# Side-chain swaps in a minibinder for a Tll0287-like domain

Target, a Tll0287-like domain-containing protein from Ignavibacteriota: MKILFQSVLIILFVSLSAQSYNQNEPKVEDYRNLSMKFMGELKSILQKEIKQNGIVNAVSVCSDTAQTLTQQFAKEHNIYIKRVSAKNRNPINIPNDYESSAIQKLEKLKSEGNLKKETEFFEIVNSNGIKTVNYIKPIVTEGICLSCHGSESTISDDVKQILSNKYPEDKAVGYSIGDLRGIISISKEIK

Starting design, a 64-residue minibinder: MKREVFSFWRAGDDKTVDYESDEENYDLTFRLTEDGDLILISNNGKADEASLDEYKEKILSLLN

Modelled complex:
């Protein structure tokens, strides 16, 4: 009886350790869900601001609100996360070299007709025992985005004045539906 | 310097997995089917066919 009880404890301990290893492996779905949650929270705040205070007011406050949310989201989840673009409105959204290379590849996919809403990139780099996860999700221009990011003819004069005053180096205009607006870039060092 | 890279691209209907390992001298490219199977597209390294099944199982565990 006692010997059988000790053997059961050893088997349970080994099984628990195996489950812990599997639960710690990075999975693409976890990072896909983080990106979707992040973008959903940003869209929700922007839509609420537009509905309550109009598009002109939303433009004047939305970049600072987006930056604050991004910093809070990164801290809450203990990750690197940013929205970045080659045609950035806010200078803090300038891509690094890795992110610039990802944007170039995504532009090529778009030119080939292969940029879809489900398009994503996920990698695990293990270098000298240091493991890093990188995840990229493209941001594709939707119709509502054209009010602030469209051509000069689709952006209202009131919006243009706020953009020129607040973002004098603004490059985030001239988009069409289906264009690559930018990316969500997520990174995390494991262990 | 030991470097191992696993990469997954989803591009439209195409799902591609790349696996590189300096220690094992592997350089593999797979296509992921709709049924969840990995089909070897290229083997530019020295991976043995018998060992590929173990790597396929590891790769699939990372993708769901």
């Amino acid at each position: 009886m006692k010997i059988l009880f000790q053997s059961v404890l050893i088997i349970l301990f080994v099984s628990l350790s195996a489950q812990s290893y599997n639960q710690n492996e990075p999975k693409v779905e976890d990072y896909r869900n983080l990106s979707m949650k992040f973008m959903g929270e940003l869209k929700s705040i922007l839509q609420k601001e537009i509905k309550q205070n109009g598009i002109v007011n939303a433009v004047s406050v939305c970049s600072d609100t987006a930056q604050t949310l991004t910093q809070q989201f990164a801290k809450e989840h203990n990750i690197y996360i940013k929205r970045v673009s080659a045609k950035n409105r806010n200078p803090i959204n300038i891509p690094n070299d890795y992110e610039s290379s990802a944007i170039q590849k995504l532009e090529k996919l778009k030119s080939e007709g292969n940029l879809k809403k489900e398009t994503e990139f996920f990698e695990i780099v293990n270098s000298n025992g240091i493991k890093t996860v990188n995840y990229i999700k493209p941001i594709v221009t939707e119709g509502i985005c054209l009010s602030c990011h469209g051509s000069e003819s689709t952006i209202s004069d009131d919006v243009k004045q706020i953009l020129s005053n607040k973002y004098p180096e603004d490059k985030a205009v001239g988009y069409s539906i289906g264009d690559l607006r930018g990316i969500i870039s997520i990174s995390k060092e494991i262990k | 310097m030991k470097r191992e890279v696993f990469s997954f691209w989803r591009a439209g209907d195409d799902k591609t997995v790349d696996y590189e390992s300096d220690e094992e001298n592997y350089d593999l490219t797979f296509r992921l089917t709709e049924d969840g199977d990995l089909i070897l597209i290229s083997n530019n390294g020295k991976a043995d066919e018998a060992s590929l099944d173990e790597y396929k199982e590891k790769i699939l565990s990372l993708l769901n």

The site centres on a target strand running from E120 to S127, with its neighbouring loops and the stretch from E25 to E29. The binder's first strand pairs with it: binder E4, F6, F8 and R10 make backbone hydrogen bonds with target N126, I124, F122 and E120, respectively. Near the end of the binder's helix, S61 and L62 meet target K27 and V28.

All structures and binding effects here are computed, not measured, and may be mistaken. Each candidate is compared with the baseline, the best design so far, which begins as the starting design. Swaps always refer to binder residues.

## F6S and S7T

Swapping F6S and S7T is predicted to destabilize the complex severely. In the baseline, F6 packs against target F122 and I124, and S7 rests on target F121. Serine gives up the ring's nonpolar surface, a plausible cost, but the candidate has no reliable pose and neither swap can be singled out.

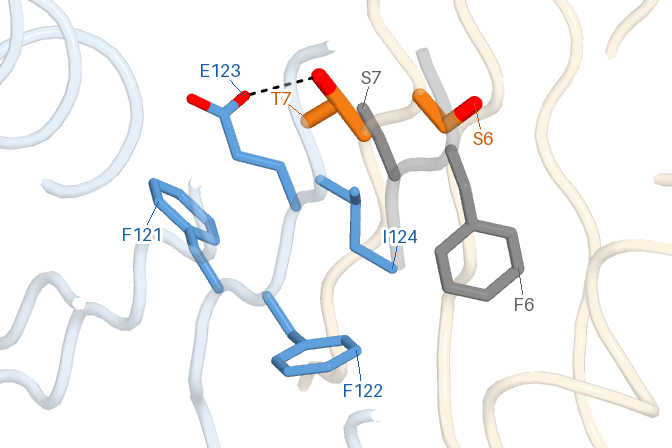
F6S and S7T beside target F121 to I124, with old side chains in gray, new ones in orange and target residues in blue. Only one of the repeated predictions is pictured each time, with dashes for its possible hydrogen bonds; a bond that most other predictions lack is treated as absent in the text.

## E4L and N64I

With E4L and N64I, the modelled interaction gets much weaker. Strand residue E4 bonds to target N126 through its backbone, while terminal N64 only grazes target K27 and E29. Leucine could make the same backbone bond, so these contacts do not explain the loss, and the new pose is uncertain.

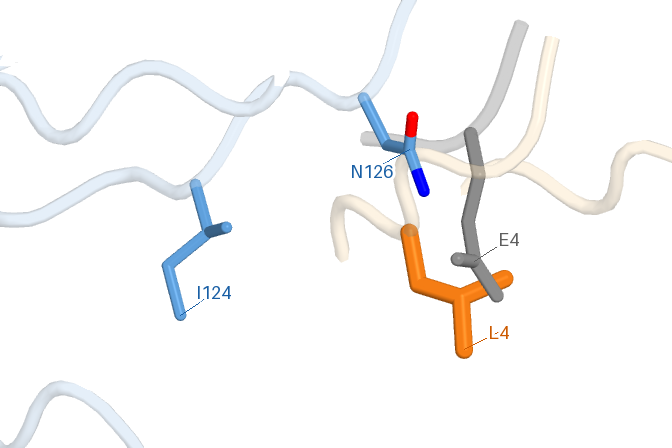
E4L near target I124 and N126, overlaid on the baseline pose.

## E4A and S7N

E4A together with S7N is predicted to destabilize the complex sharply, leaving no dependable pose. Alanine removes a charge next to target N126, and asparagine puts a larger polar group where serine meets target F121. Both also favor strands only weakly, which might loosen the binder's pairing edge.

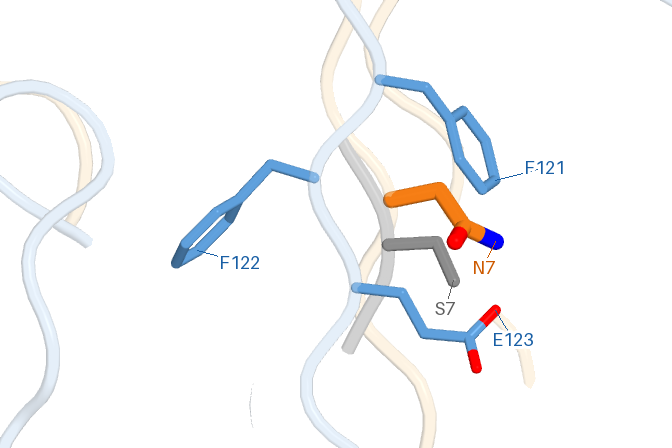
S7N beside target F121, F122 and E123.

## K2Q and E4A

The modelled interaction becomes far weaker with K2Q and E4A. Loop residue K2 makes two hydrogen bonds with target N128, next to the bond from E4 to target N126. Whether these survive is unclear because the binder cannot be placed with confidence. Every candidate replacing E4 so far has fared badly, though each carries a second swap.

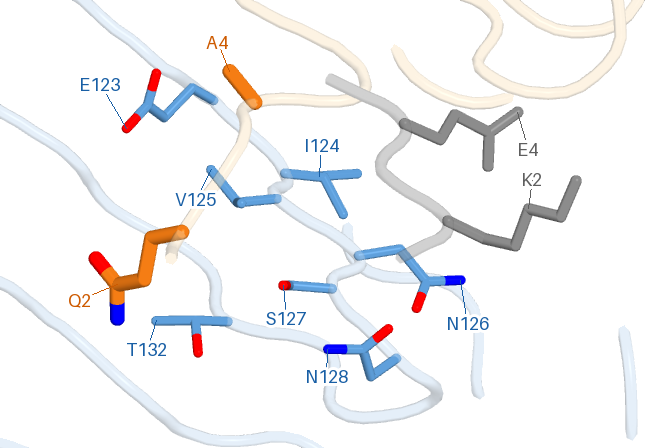
K2Q and E4A along target E123 to N128, overlaid on the baseline pose.

## R10G and A11P

R10G with A11P is predicted to destabilize the complex. Glycine keeps the backbone bond to target E120 and removes a positive charge near target R32, but loses arginine's packing on target E118 and E120. Proline touches target K116, where alanine touched target L109. Lost packing, or placing flexible glycine and restrictive proline in a strand, may outweigh any relief from repulsion.

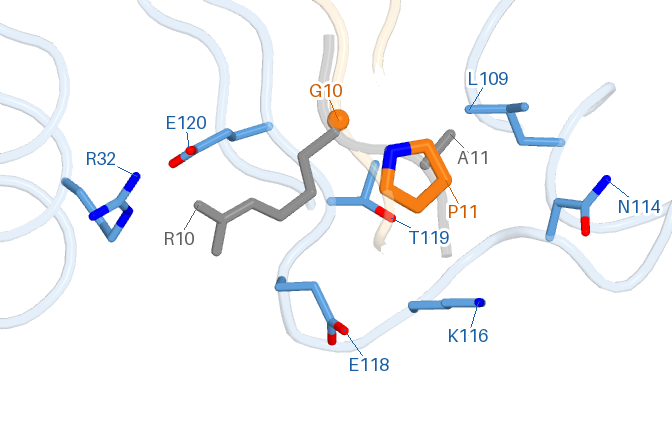
R10G and A11P among target R32, L109, K116, E118 and E120.

## K2D and L62E

For K2D and L62E, the modelled interaction gets weaker. D2 loses both hydrogen bonds to target N128. On the helix, E62 still touches target I124 but gives up leucine's packing on target E25 and its backbone bond to target V28. A carboxylate probably suits this nonpolar spot beside an acidic residue poorly. New contacts from binder E4 to target N126 and binder V5 to target E123 do not compensate.

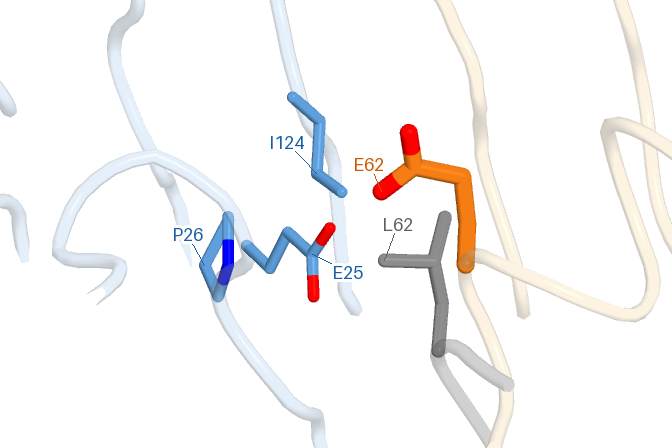
L62E near target E25, P26 and I124.

## E4Y and W9V

A large destabilization is predicted for E4Y and W9V. The baseline's W9 spreads across target K105, L109 and F121, a span valine is too small to cover. That is a reasonable suspect, but E4 also changes beside target N126, and the pose is too uncertain to separate the effects.

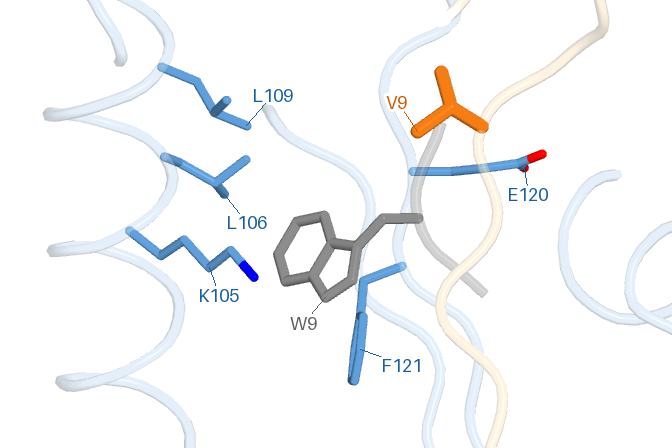
W9V near target K105, L109 and F121, overlaid on the baseline pose.

## G12A and L62E

Combining G12A with L62E makes the modelled interaction weaker, with no trustworthy pose. G12 sits in a loop and only brushes target N114, K116, E118 and T119. Alanine may restrict that turn, while glutamate again replaces the leucine that packs on target I124. L62E has now appeared in two weaker candidates, though never alone.

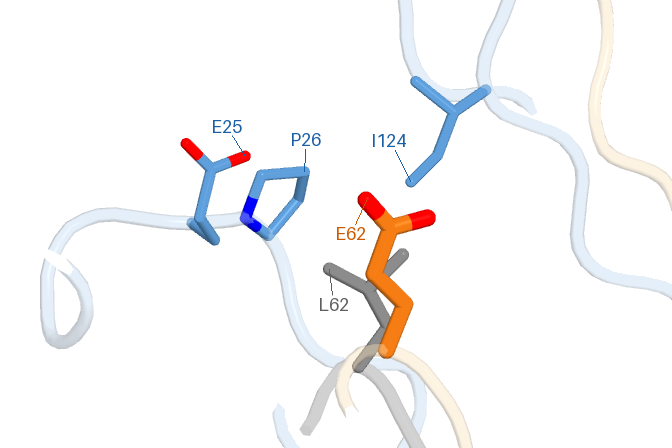
L62E with target E25, P26 and I124 around it.

## G12Q and L63R

G12Q and L63R are predicted to destabilize the complex greatly. Neither original residue contributes much direct contact: G12 skims the target loop around K116, and helix residue L63 hardly reaches target V28. The swaps might disturb the binder's own turn or helix packing, but without a reliable pose this is conjecture.

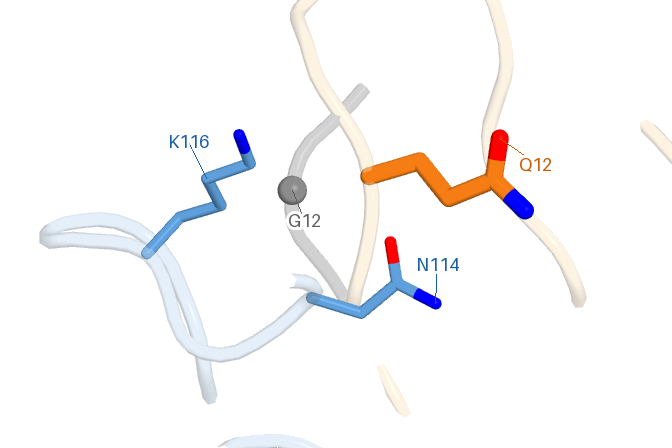
G12Q beside target N114 and K116.

## R3I and F8Y

With R3I and F8Y, the modelled interaction is essentially unchanged. Position 3 stays at the fringe, near target N126. Tyrosine keeps phenylalanine's packing on target V28, E120 and F122 and its backbone bond to F122, suggesting that either ring fits here. The starting design remains the baseline.

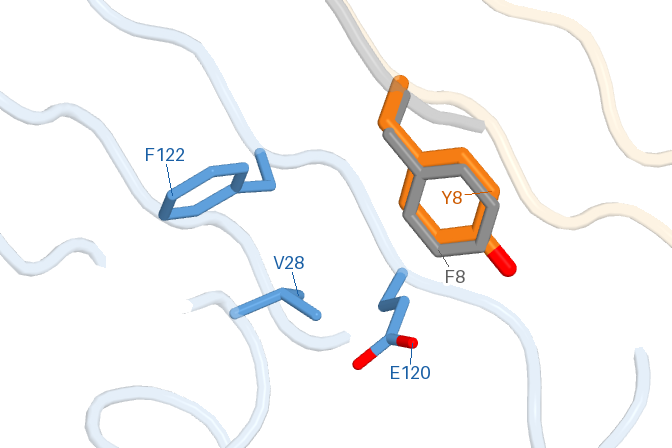
F8Y against target V28, E120 and F122.

## F6I and S7M

The pair F6I and S7M is predicted to destabilize the complex. Isoleucine offers a smaller nonpolar surface than the ring lying on target F122 and I124, and methionine adds a long uncharged chain near target F121. The resulting pose is doubtful, so the contacts cannot show which swap matters.

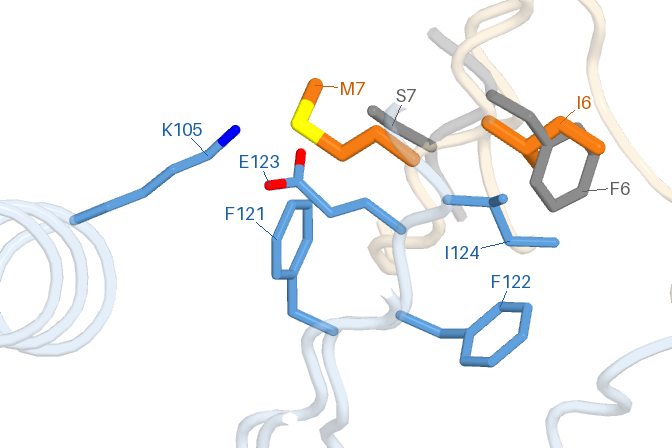
F6I and S7M near target K105 and F121 to I124, overlaid on the baseline pose.

## E4D and F6K

The modelled interaction weakens drastically with E4D and F6K, and no convincing pose emerges. Aspartate retains the charge near target N126 but is shorter and less suited to strands. Lysine brings a charge to where F6 covers target F122 and I124, which would be costly to bury. Either could contribute.

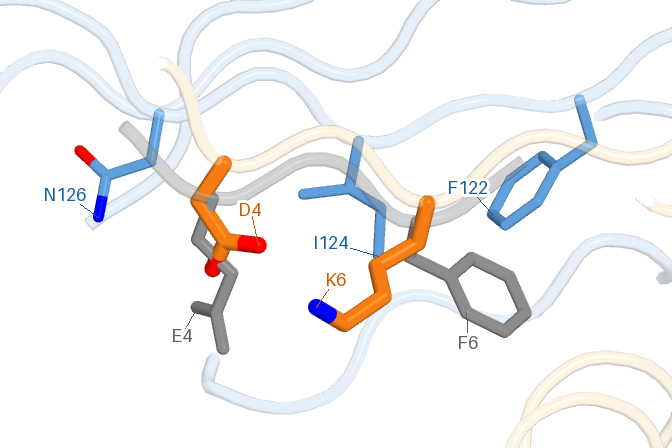
E4D and F6K beside target F122, I124 and N126.

## R10H

R10H alone is predicted to stabilize the complex. Histidine keeps the backbone bond to target E120 and the packing on target E118. It gives up packing on E120, but gains a hydrogen bond to the E118 backbone. Being mostly neutral, it also avoids arginine's like-charge encounter with target R32. The earlier glycine removed that charge too, in a weaker candidate, so the benefit may depend on keeping a side chain that engages E118. This candidate becomes the baseline.

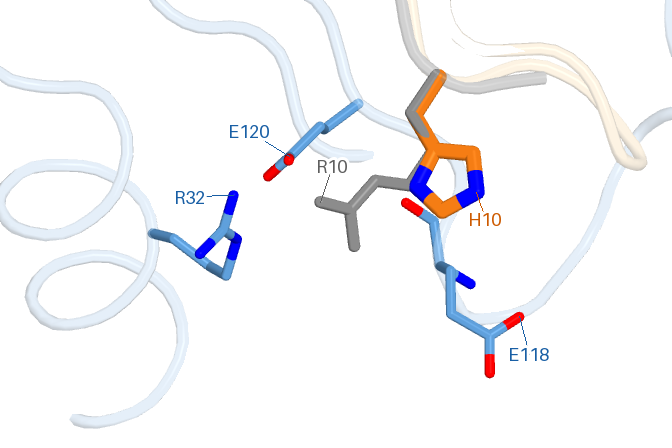
R10H among target R32, E118 and E120.

## R3K

R3K leaves the predicted stability about where it was. Both side chains are long and positive, and both make only glancing contact with target V125, N126 and S127, so little changes at the interface. The baseline keeps R3.

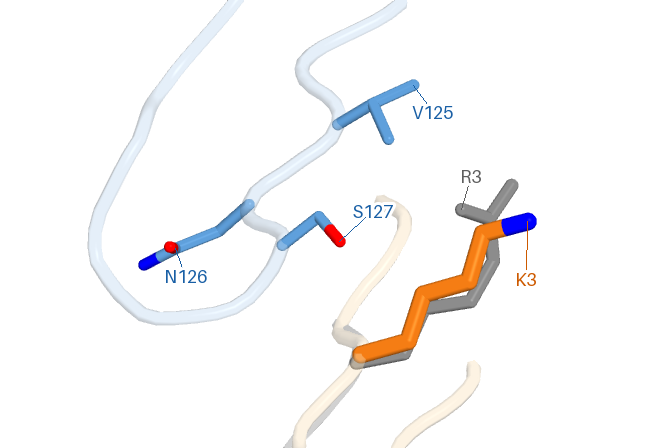
R3K near target V125, N126 and S127.

## L62M

The modelled interaction holds roughly steady with L62M. Like the baseline's leucine, methionine packs on target I124 and keeps the backbone bond to target V28. One nonpolar side chain appears to stand in for another without adding anything, and the swap is not kept.

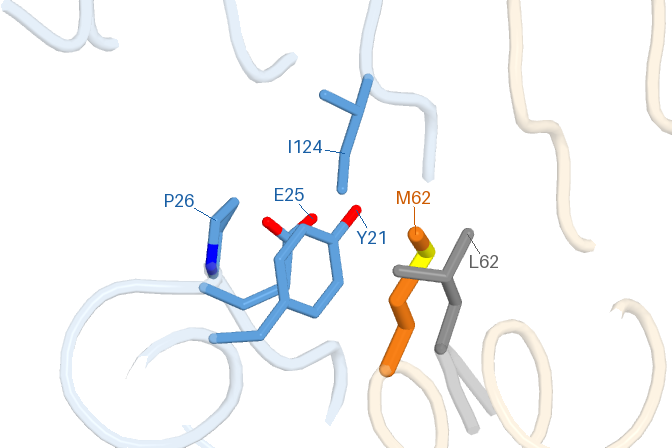
L62M near target Y21, E25, P26 and I124.

## F8Y and L62I

With F8Y and L62I, the modelled interaction gets stronger. Y8 reproduces the contacts of F8. I62 retains the bond to target V28 and extends its packing from target I124 to E25 and F122 as well, so its branched shape may fit this patch better. That makes L62I the likelier contributor, although neither swap is tested alone. Both join R10H in the baseline.

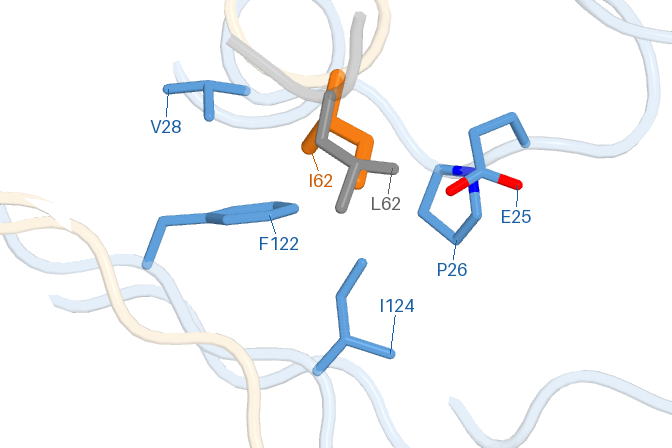
L62I against target E25, P26, V28, F122 and I124.

## F6I and S7R

F6I paired with S7R is predicted to stabilize the complex. In this baseline S7 scarcely contacts the target, whereas R7 packs along target E123 and forms a salt bridge with it. I6 keeps the backbone bond to target I124 but loses the ring's packing on target F122 and I124, and binder W9 loses its packing on target K105 and L106.

The salt bridge plausibly outweighs these losses. F6I fared worse when paired with methionine, which cannot form one, though that comparison used a different baseline. Both swaps are carried forward.

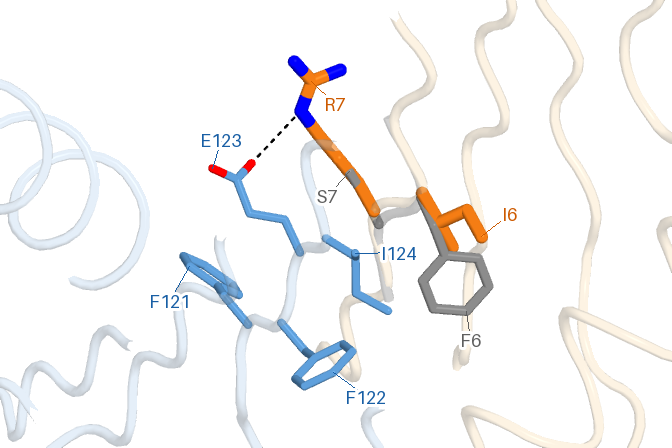
F6I and S7R along target F121 to I124.

## The resulting design

The best design overall carries F6I, S7R, F8Y, R10H and L62I. Its modelled interaction is much stronger than that of the starting design, and its interface is predicted with confidence.

Final sequence: MKREVIRYWHAGDDKTVDYESDEENYDLTFRLTEDGDLILISNNGKADEASLDEYKEKILSILN

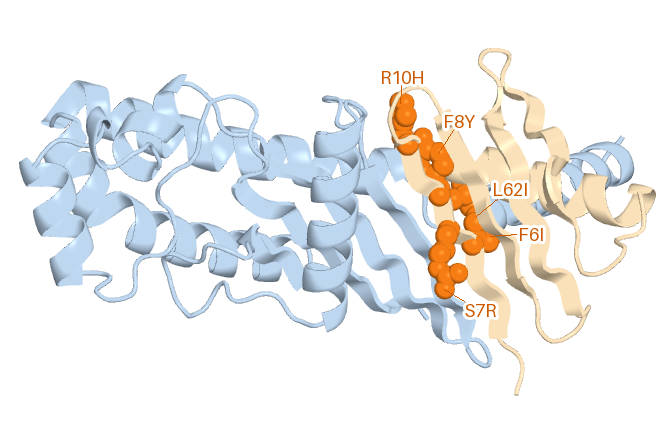
The final complex, with the target in pale blue, the binder in pale orange and side chains that differ from the start as orange spheres.

## What this target wants from a binder

The predictions favor a binder strand that pairs with the target's, with backbone bonds from binder positions 4, 6, 8 and 10, flanked by K2 at target N128 and G12 at target N114.

They favor nonpolar side chains around target V28, F122 and I124: an aromatic ring at binder position 8, and isoleucine at 62, where leucine and methionine also fit. Position 6 accepts phenylalanine, or isoleucine in the company of R7. Binder V5, W9 and A11 supply further packing on target V125, F121 and L109.

Polar side chains do best with a specific partner: arginine at position 7 for target E123, and histidine at 10 for the target E118 backbone, without a full positive charge near target R32. Position 3 appears tolerant.

The predictions argue against serine or lysine at 6, glutamate at 62, a small residue at 9, glycine and proline at 10 and 11, and replacing K2, E4 or G12. These cautions all come from paired swaps, many with uncertain poses, so they are less firm than the preference for histidine at 10.